The target is an SCP2 domain-containing protein from Alkalicoccus.

Target sequence: MTIEETLRQFTMRMEADPEPIRTLQYTYEFIISDDPDGVYQLDINQGSATYYKERKKEPDLSLEMDQKHFEKLADGDLNAAMAYMTGKLKVHGEVRHALKFQELIKKYRSS

Starting binder: SAIERGIRRLAKAMRRLLRRIRELGNPLAPYFAQLYRDFIRVARQLDPARAAIHAKRFIVVVRALFEDDPEIRREVEEFLRELRKLEEAYKQ

A model of the two together, with the target as the first chain:
């Protein structure tokens, strides 16, 4: 599954069940180190969610990882703190927000 | 030297925090231990800039995981002050 397809599915699930993001206004950026077009954003605006295949907005948090680790994060199989400590995840912004993002993703991952 | 003193102070703080993290049973203790070992290894290679990277990773995750513990918050603040002093020392 491509990164775009993954983000599309998350935004669809968020739009279908907006309560966990009702009060969230936040732009996440993903820099995928082994993808030549590897800049993506997830933009959450108080119950609405969309994604971009480019840097469309200034992000509140930017996360850099390879595609394999992005897939693990999206599946709920990546420990973000461990990935940060081992250099698999680079964080521009606050690390605690990366941990909170991990929690948010777990609510919306496919069952 | 200021660099050597900074390294020793940060190492001591990391050992104290690692002991506390192990006592609390935190499952990330082995990764904190690895960051400490990497910090010491790189400091012995006389590369304080790379040592500072390992120390930074260590303390930022401590802050994120233990933000509700006032004693740990105080230790994090002191650690960050020492880390800034180390960074200033090697950049000259």
């Amino acid at each position: 599954m491509t990164i775009e397809e993954t983000l599309r599915q998350f935004t669809m699930r968020m739009e279908a069940d907006p309560e966990p993001i009702r009060t969230l206004q936040y732009t996440y950026e993903f820099i995928i180190s082994d993808d030549p077009d590897g800049v993506y954003q997830l933009d959450i605006n108080q119950g609405s969610a969309t994604y971009y295949k480019e840097r469309k907005k200034e992000p509140d948090l930017s996360l850099e990882m390879d595609q394999k680790h992005f897939e693990k994060l999206a599946d709920g199989d990546l420990n973000a703190a461990m990935a940060y400590m081992t250099g698999k995840l680079k964080v521009h912004g606050e690390v605690r927000h990366a941990l909170k993002f991990q929690e948010l993703i777990k609510k919306y991952r496919s069952s | 030297s200021a660099i050597e003193r900074g390294i020793r102070r940060l190492a001591k703080a990391m050992r104290r925090l690692l002991r506390r993290i192990r006592e609390l049973g935190n499952p990330l203790a082995p990764y904190f231990a690895q960051l400490y070992r990497d910090f010491i290894r790189v400091a012995r290679q006389l590369d304080p800039a790379r040592a500072a990277i390992h120390a930074k990773r260590f303390i930022v995750v401590v802050r994120a995981l233990f933000e509700d513990d006032p004693e740990i918050r105080r230790e994090v603040e002191e650690f960050l002050r020492e880390l800034r002093k180390l960074e200033e020392a090697y950049k000259q």

Every structure here is computed, and every change in binding is a prediction, not a measurement.

## Design 1: F32I and R57A

Q: Do F32I and R57A together raise predicted binding?

A: They don't; they lower it, so the starting binder remains the incumbent. In helix 2, the binder's Phe32 rests against the target's Met85, but Ile32 finds no lasting partner. In helix 3, Arg57 lies against the target's Tyr84, while Ala57 meets Ala81 instead. The pose shifts too, and either swap could be responsible.

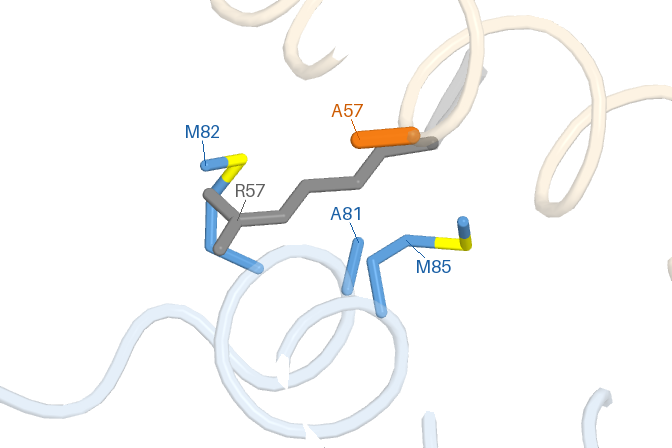
R57A near the target's Ala81, Met82 and Met85, with the old binder laid onto the new pose (old side chain gray, new orange, target residues blue). The close-ups each come from a single predicted structure, whose polar contacts are dashed; some don't hold up in repeat predictions, and the text doesn't count them.

## Design 2: L28I and V61W

Q: Is the L28I, V61W variant predicted to improve on the incumbent?

A: No, it is a large step backward. The binder's Leu28, in helix 2, grazes the target's Asn79, Ala81, Met82 and Met85, while Val61, in helix 3, nestles against Tyr84 and Met85. The variant has no reliable pose. Tryptophan may be too bulky for valine's place, though neither swap is tested alone.

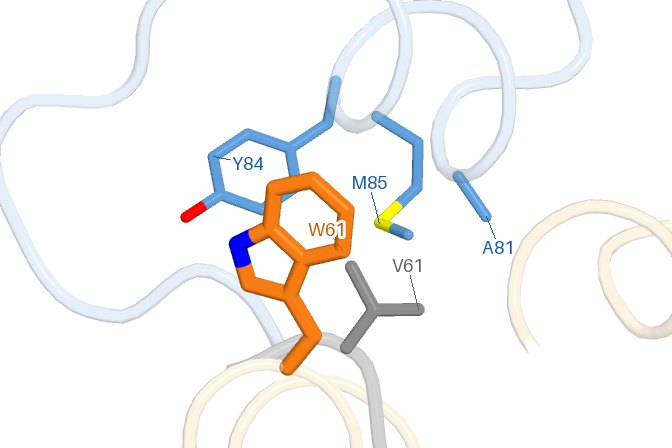
V61W beside the target's Ala81, Tyr84 and Met85.

## Design 3: L28D and A43V

Q: Do L28D and A43V favour or disfavour predicted binding?

A: They strongly disfavour it, and the binder's placement becomes uncertain. Asp28 brings a charge to a position that skims a largely nonpolar target patch, which could be costly. The binder's Ala43, in helix 2, has no regular target contact, but valine there might disturb the fold.

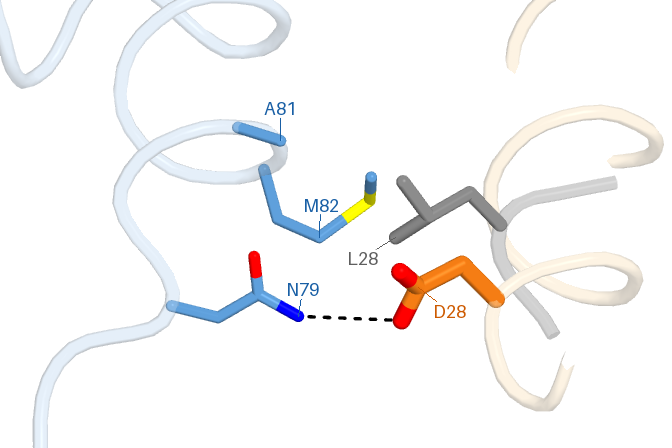
L28D with the target's Asn79, Ala81 and Met82.

## Design 4: F32L and A64L

Q: Do F32L and A64L leave predicted binding intact?

A: No, they severely impair it, and no dependable pose emerges. The binder gives up the Phe32 ring that meets the target's Met85. Meanwhile Ala64, in helix 3 against the target's Arg96, grows into a leucine that may not have room.

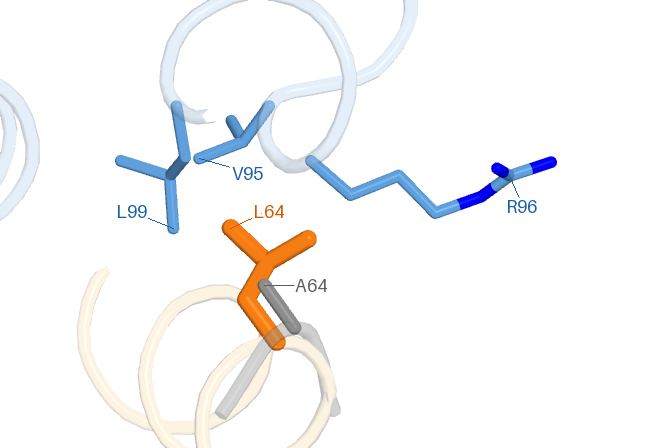
A64L near the target's Val95, Arg96 and Leu99, with the variant laid onto the earlier pose.

## Design 5: L28Q and A64L

Q: Do L28Q and A64L raise predicted binding?

A: They don't; they lower it sharply. The binder's Gln28 settles against the target's Met82, Leu64 reaches Val95 as well as Arg96, and Glu67 gains a salt bridge to Arg96. However, the binder's Tyr31 loses touch with the target's Met85, so the new contacts may come at the expense of the overall fit. Both designs containing A64L fare badly, which casts suspicion on it without isolating it.

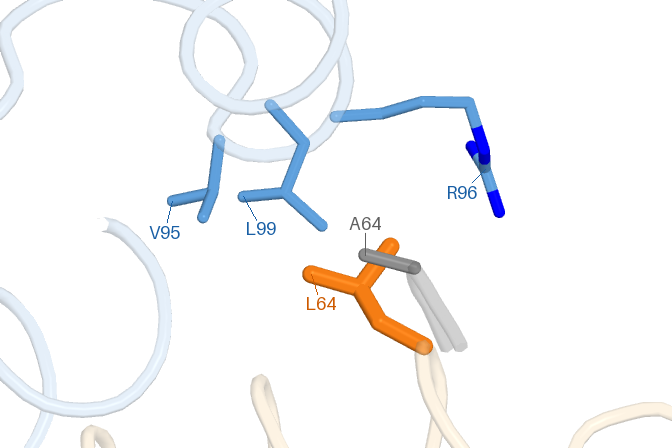
A64L with the target's Val95, Arg96 and Leu99.

## Design 6: F39L

Q: Is F39L predicted to be an improvement on the incumbent?

A: No, it is a big step backward, with no trustworthy pose. The binder's Phe39, in helix 2, has no sustained contact with the target, so lost contacts don't explain this. Its ring may support the binder's core, holding the interface helices in place.

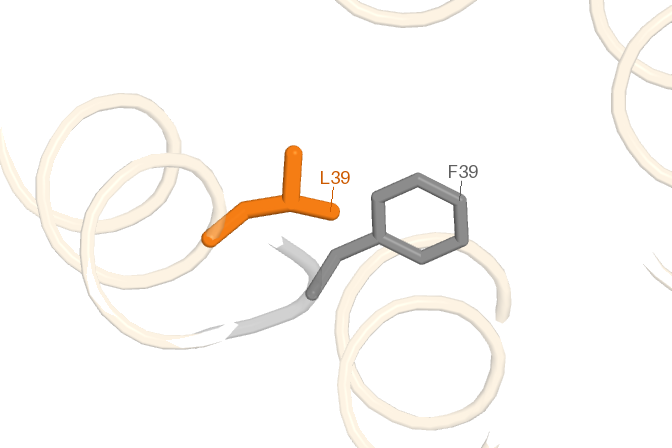
F39L, with no target residue close enough to draw.

## Design 7: V60H and E88R

Q: Do V60H and E88R favour or disfavour predicted binding?

A: They favour it, and this design becomes the incumbent. In helix 3, the binder's Val60 sits against the target's Tyr84 and Val95. His60 keeps those contacts and adds a hydrogen bond to Tyr84, which valine's side chain cannot make. Binder position 88, in helix 4, stays off the interface with either residue. The hydrogen bond is a plausible cause, but the swaps arrive together and both carry forward.

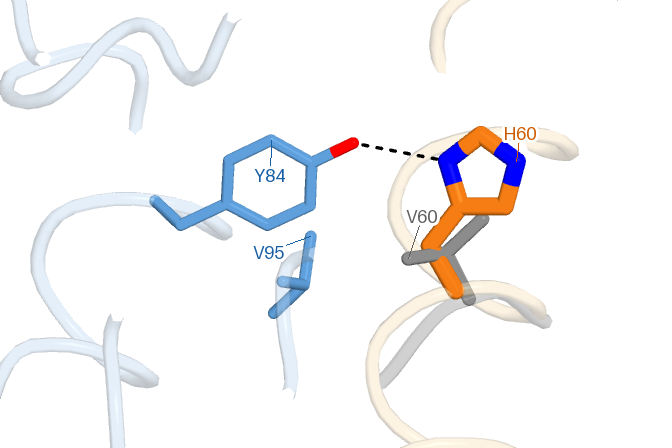
V60H beside the target's Tyr84 and Val95.

## Design 8: G6H

Q: Does G6H leave predicted binding intact?

A: Yes, essentially untouched. Neither glycine nor histidine at this spot in the binder's helix 1 engages the target, which fits the flat result. The incumbent keeps Gly6.

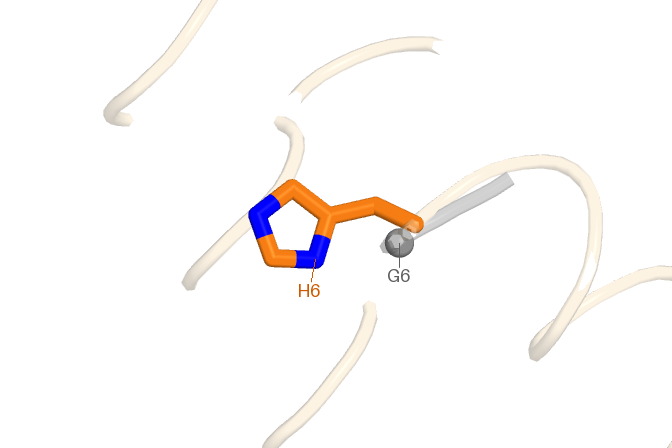
G6H, with no target residue near enough to show.

## Design 9: R57L and E67D

Q: Do R57L and E67D raise predicted binding?

A: They don't; it falls steeply, and the pose is uncertain. In the incumbent, the binder's Arg57 lies along the target's Tyr84 and Met85, while Glu67, in a loop, just brushes Arg96. Arginine's long stem can cover nonpolar surface while its charged tip stays in water. Both swaps shorten a side chain, so lost reach at either position could matter.

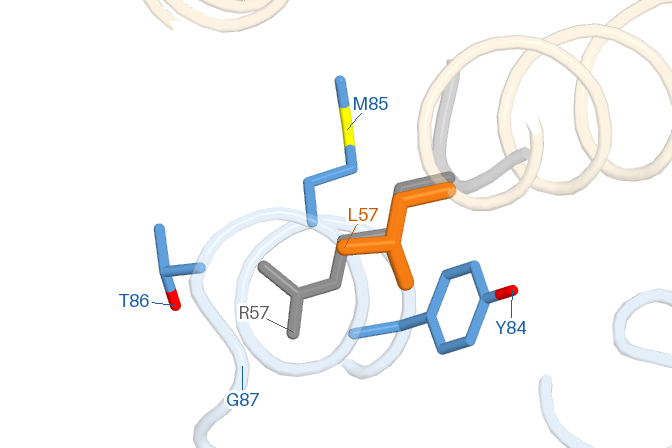
R57L near the target's Tyr84, Met85, Thr86 and Gly87, with the variant laid onto the earlier pose.

## Design 10: F32Y

Q: Is the F32Y variant predicted to improve on the incumbent?

A: No, it is a major step backward, and the binder cannot be placed with confidence. The swap merely adds a hydroxyl to the ring that meets the target's Met85. Since the isoleucine and leucine designs also lose ground, albeit with other swaps, this site seems to need both phenylalanine's shape and its nonpolar character.

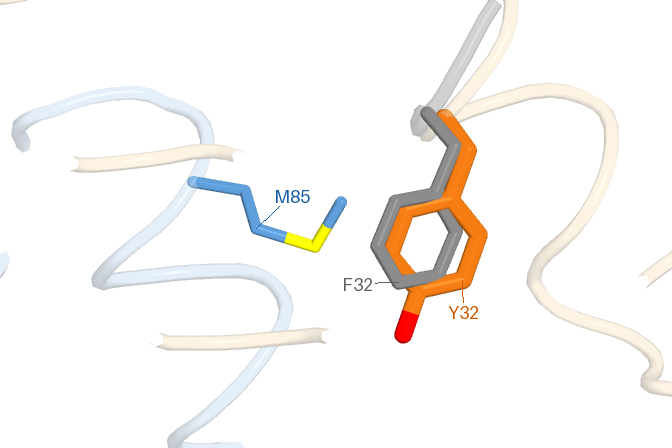
F32Y beside the target's Met85, with the variant laid onto the earlier pose.

## Design 11: L28G and F32L

Q: Do L28G and F32L favour or disfavour predicted binding?

A: They heavily disfavour it, leaving no convincing pose. Gly28 removes the side chain that skims the target's Asn79, Ala81, Met82 and Met85, and glycine tends to loosen helices. Leu32 again replaces the ring beside Met85. Together they probably strip too much nonpolar surface from the binder's helix 2.

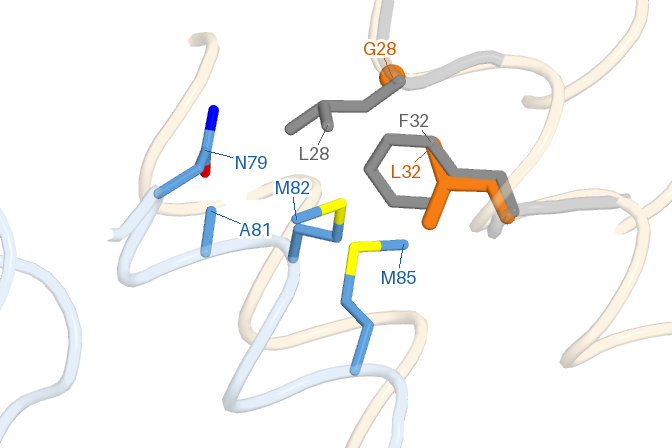
L28G and F32L near the target's Asn79, Ala81, Met82 and Met85, with the variant laid onto the earlier pose.

## Design 12: H60D

Q: Does H60D leave predicted binding intact?

A: Yes, and it improves it, making this the new incumbent. Like His60, the binder's Asp60 hydrogen-bonds to the target's Tyr84 and sits against Tyr84 and Val95. The gain belongs to this swap alone, though the unchanged contacts don't explain it. A compact carboxylate may simply be a better hydrogen-bond acceptor here.

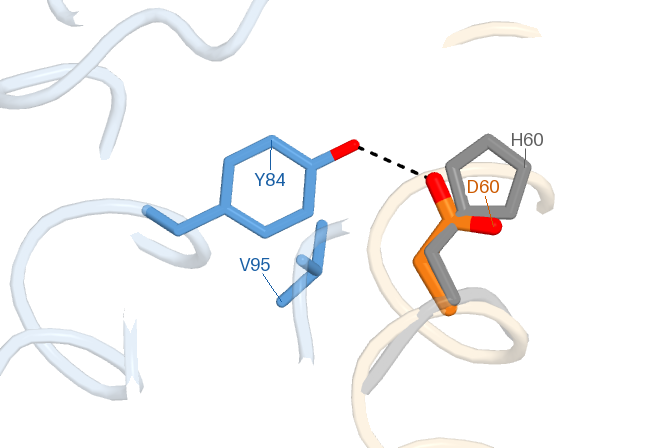
H60D with the target's Tyr84 and Val95.

## Design 13: L35I

Q: Does L35I raise predicted binding?

A: It doesn't; it lowers it greatly. In the binder's helix 2, Ile35 touches the target's Met85 just as Leu35 does, and Leu28 even firms up its contact with Met85. The contacts don't account for the drop. Isoleucine branches closer to the backbone, which may strain the helix or its packing.

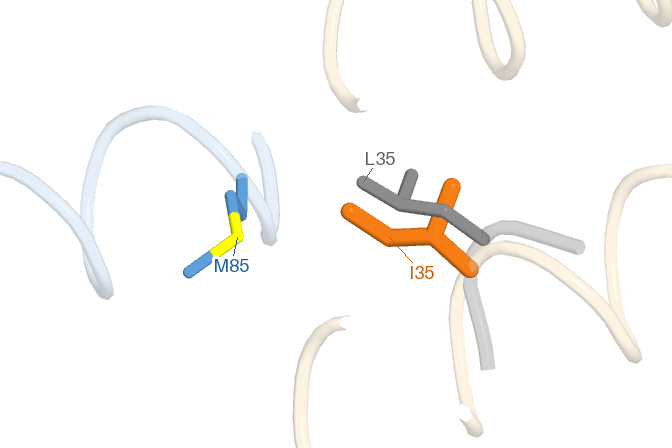
L35I beside the target's Met85.

## Design 14: F39L and I53T

Q: Is the F39L, I53T variant predicted to be better than the incumbent?

A: No, it is a long step backward, with no credible pose. Neither the binder's Phe39 nor Ile53, in helix 3, holds a contact with the target. F39L is very damaging alone in design 6, so it could explain this result without any contribution from I53T.

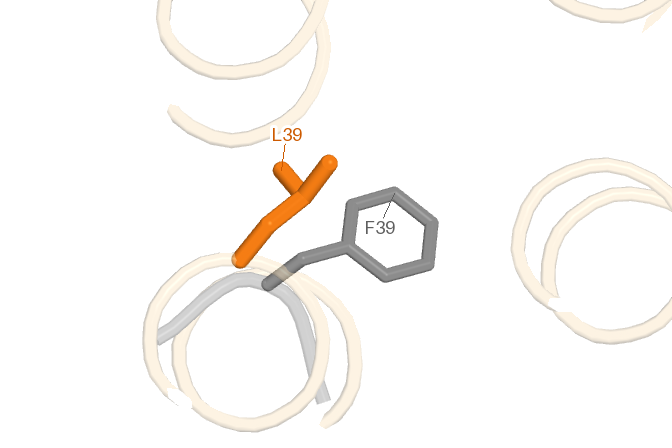
F39L, with the variant laid onto the earlier pose and no target residue close enough to draw.

## Design 15: F66Y and K85R

Q: Do F66Y and K85R favour or disfavour predicted binding?

A: They do neither, and the incumbent stands. Binder positions 66, in a loop, and 85, in helix 4, make no lasting target contact before or after. Both swaps are conservative, keeping an aromatic ring and a positive charge respectively.

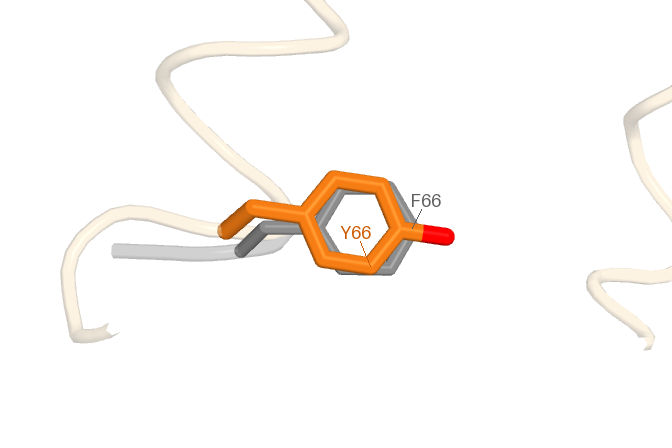
F66Y, with no target residue near enough to appear.

## Design 16: R20F and Y31V

Q: Do R20F and Y31V leave predicted binding intact?

A: Yes, essentially unchanged, so neither swap is kept. Binder position 20, in helix 1, stays clear of the target. In helix 2, Tyr31 spans the target's Met82, Met85 and Thr86. Val31 keeps the methionines but loses Thr86, while the binder's Leu28 draws against Met85, perhaps compensating.

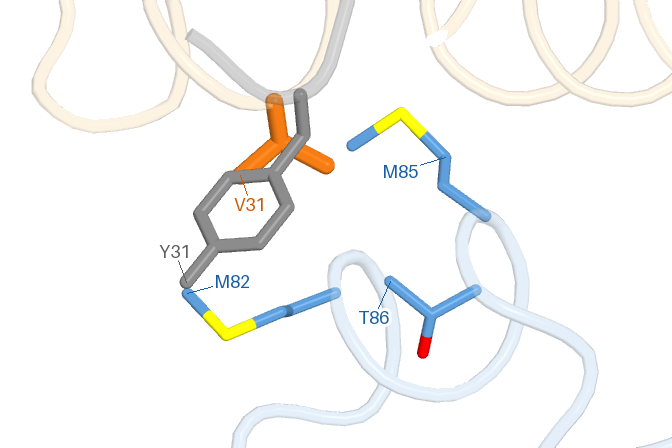
Y31V with the target's Met82, Met85 and Thr86.

## What the target wants

The best design overall is design 12, which carries V60D and E88R and is predicted to bind better than the start, with a confidently modelled interface.

Final binder: SAIERGIRRLAKAMRRLLRRIRELGNPLAPYFAQLYRDFIRVARQLDPARAAIHAKRFIDVVRALFEDDPEIRREVEEFLRELRKLERAYKQ

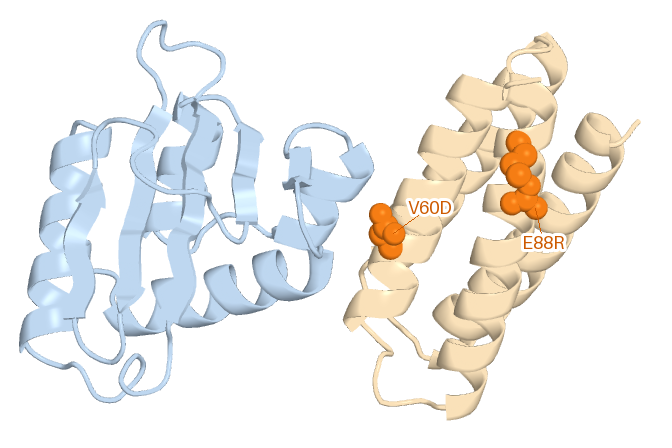
The whole final complex, with the target pale blue, the binder pale orange and side chains that differ from the start as orange spheres.

The predictions favour close nonpolar packing around the target's helical Met82, Tyr84 and Met85. From the binder's helix 2, Leu28 meets Met82, Phe32 and Leu35 meet Met85, and Tyr31 covers those methionines and Thr86. Single swaps argue for keeping Phe32 and Leu35 exactly, whereas position 31 appears to tolerate a smaller hydrophobic residue.

On helix 3, the predictions favour a hydrogen-bonding partner for the target's Tyr84 at position 60, with aspartate ahead of histidine. Evidence from paired swaps also supports keeping Leu28, a long Arg57 and a compact Val61 against the target's Tyr84 and Met85, and a small Ala64 against its Val95 and Arg96.

The modelled results caution against added bulk at binder positions 61 and 64, a hydroxyl at 32 and isoleucine at 35. They also favour leaving the binder's Phe39 alone, even though it makes no steady contact with the target.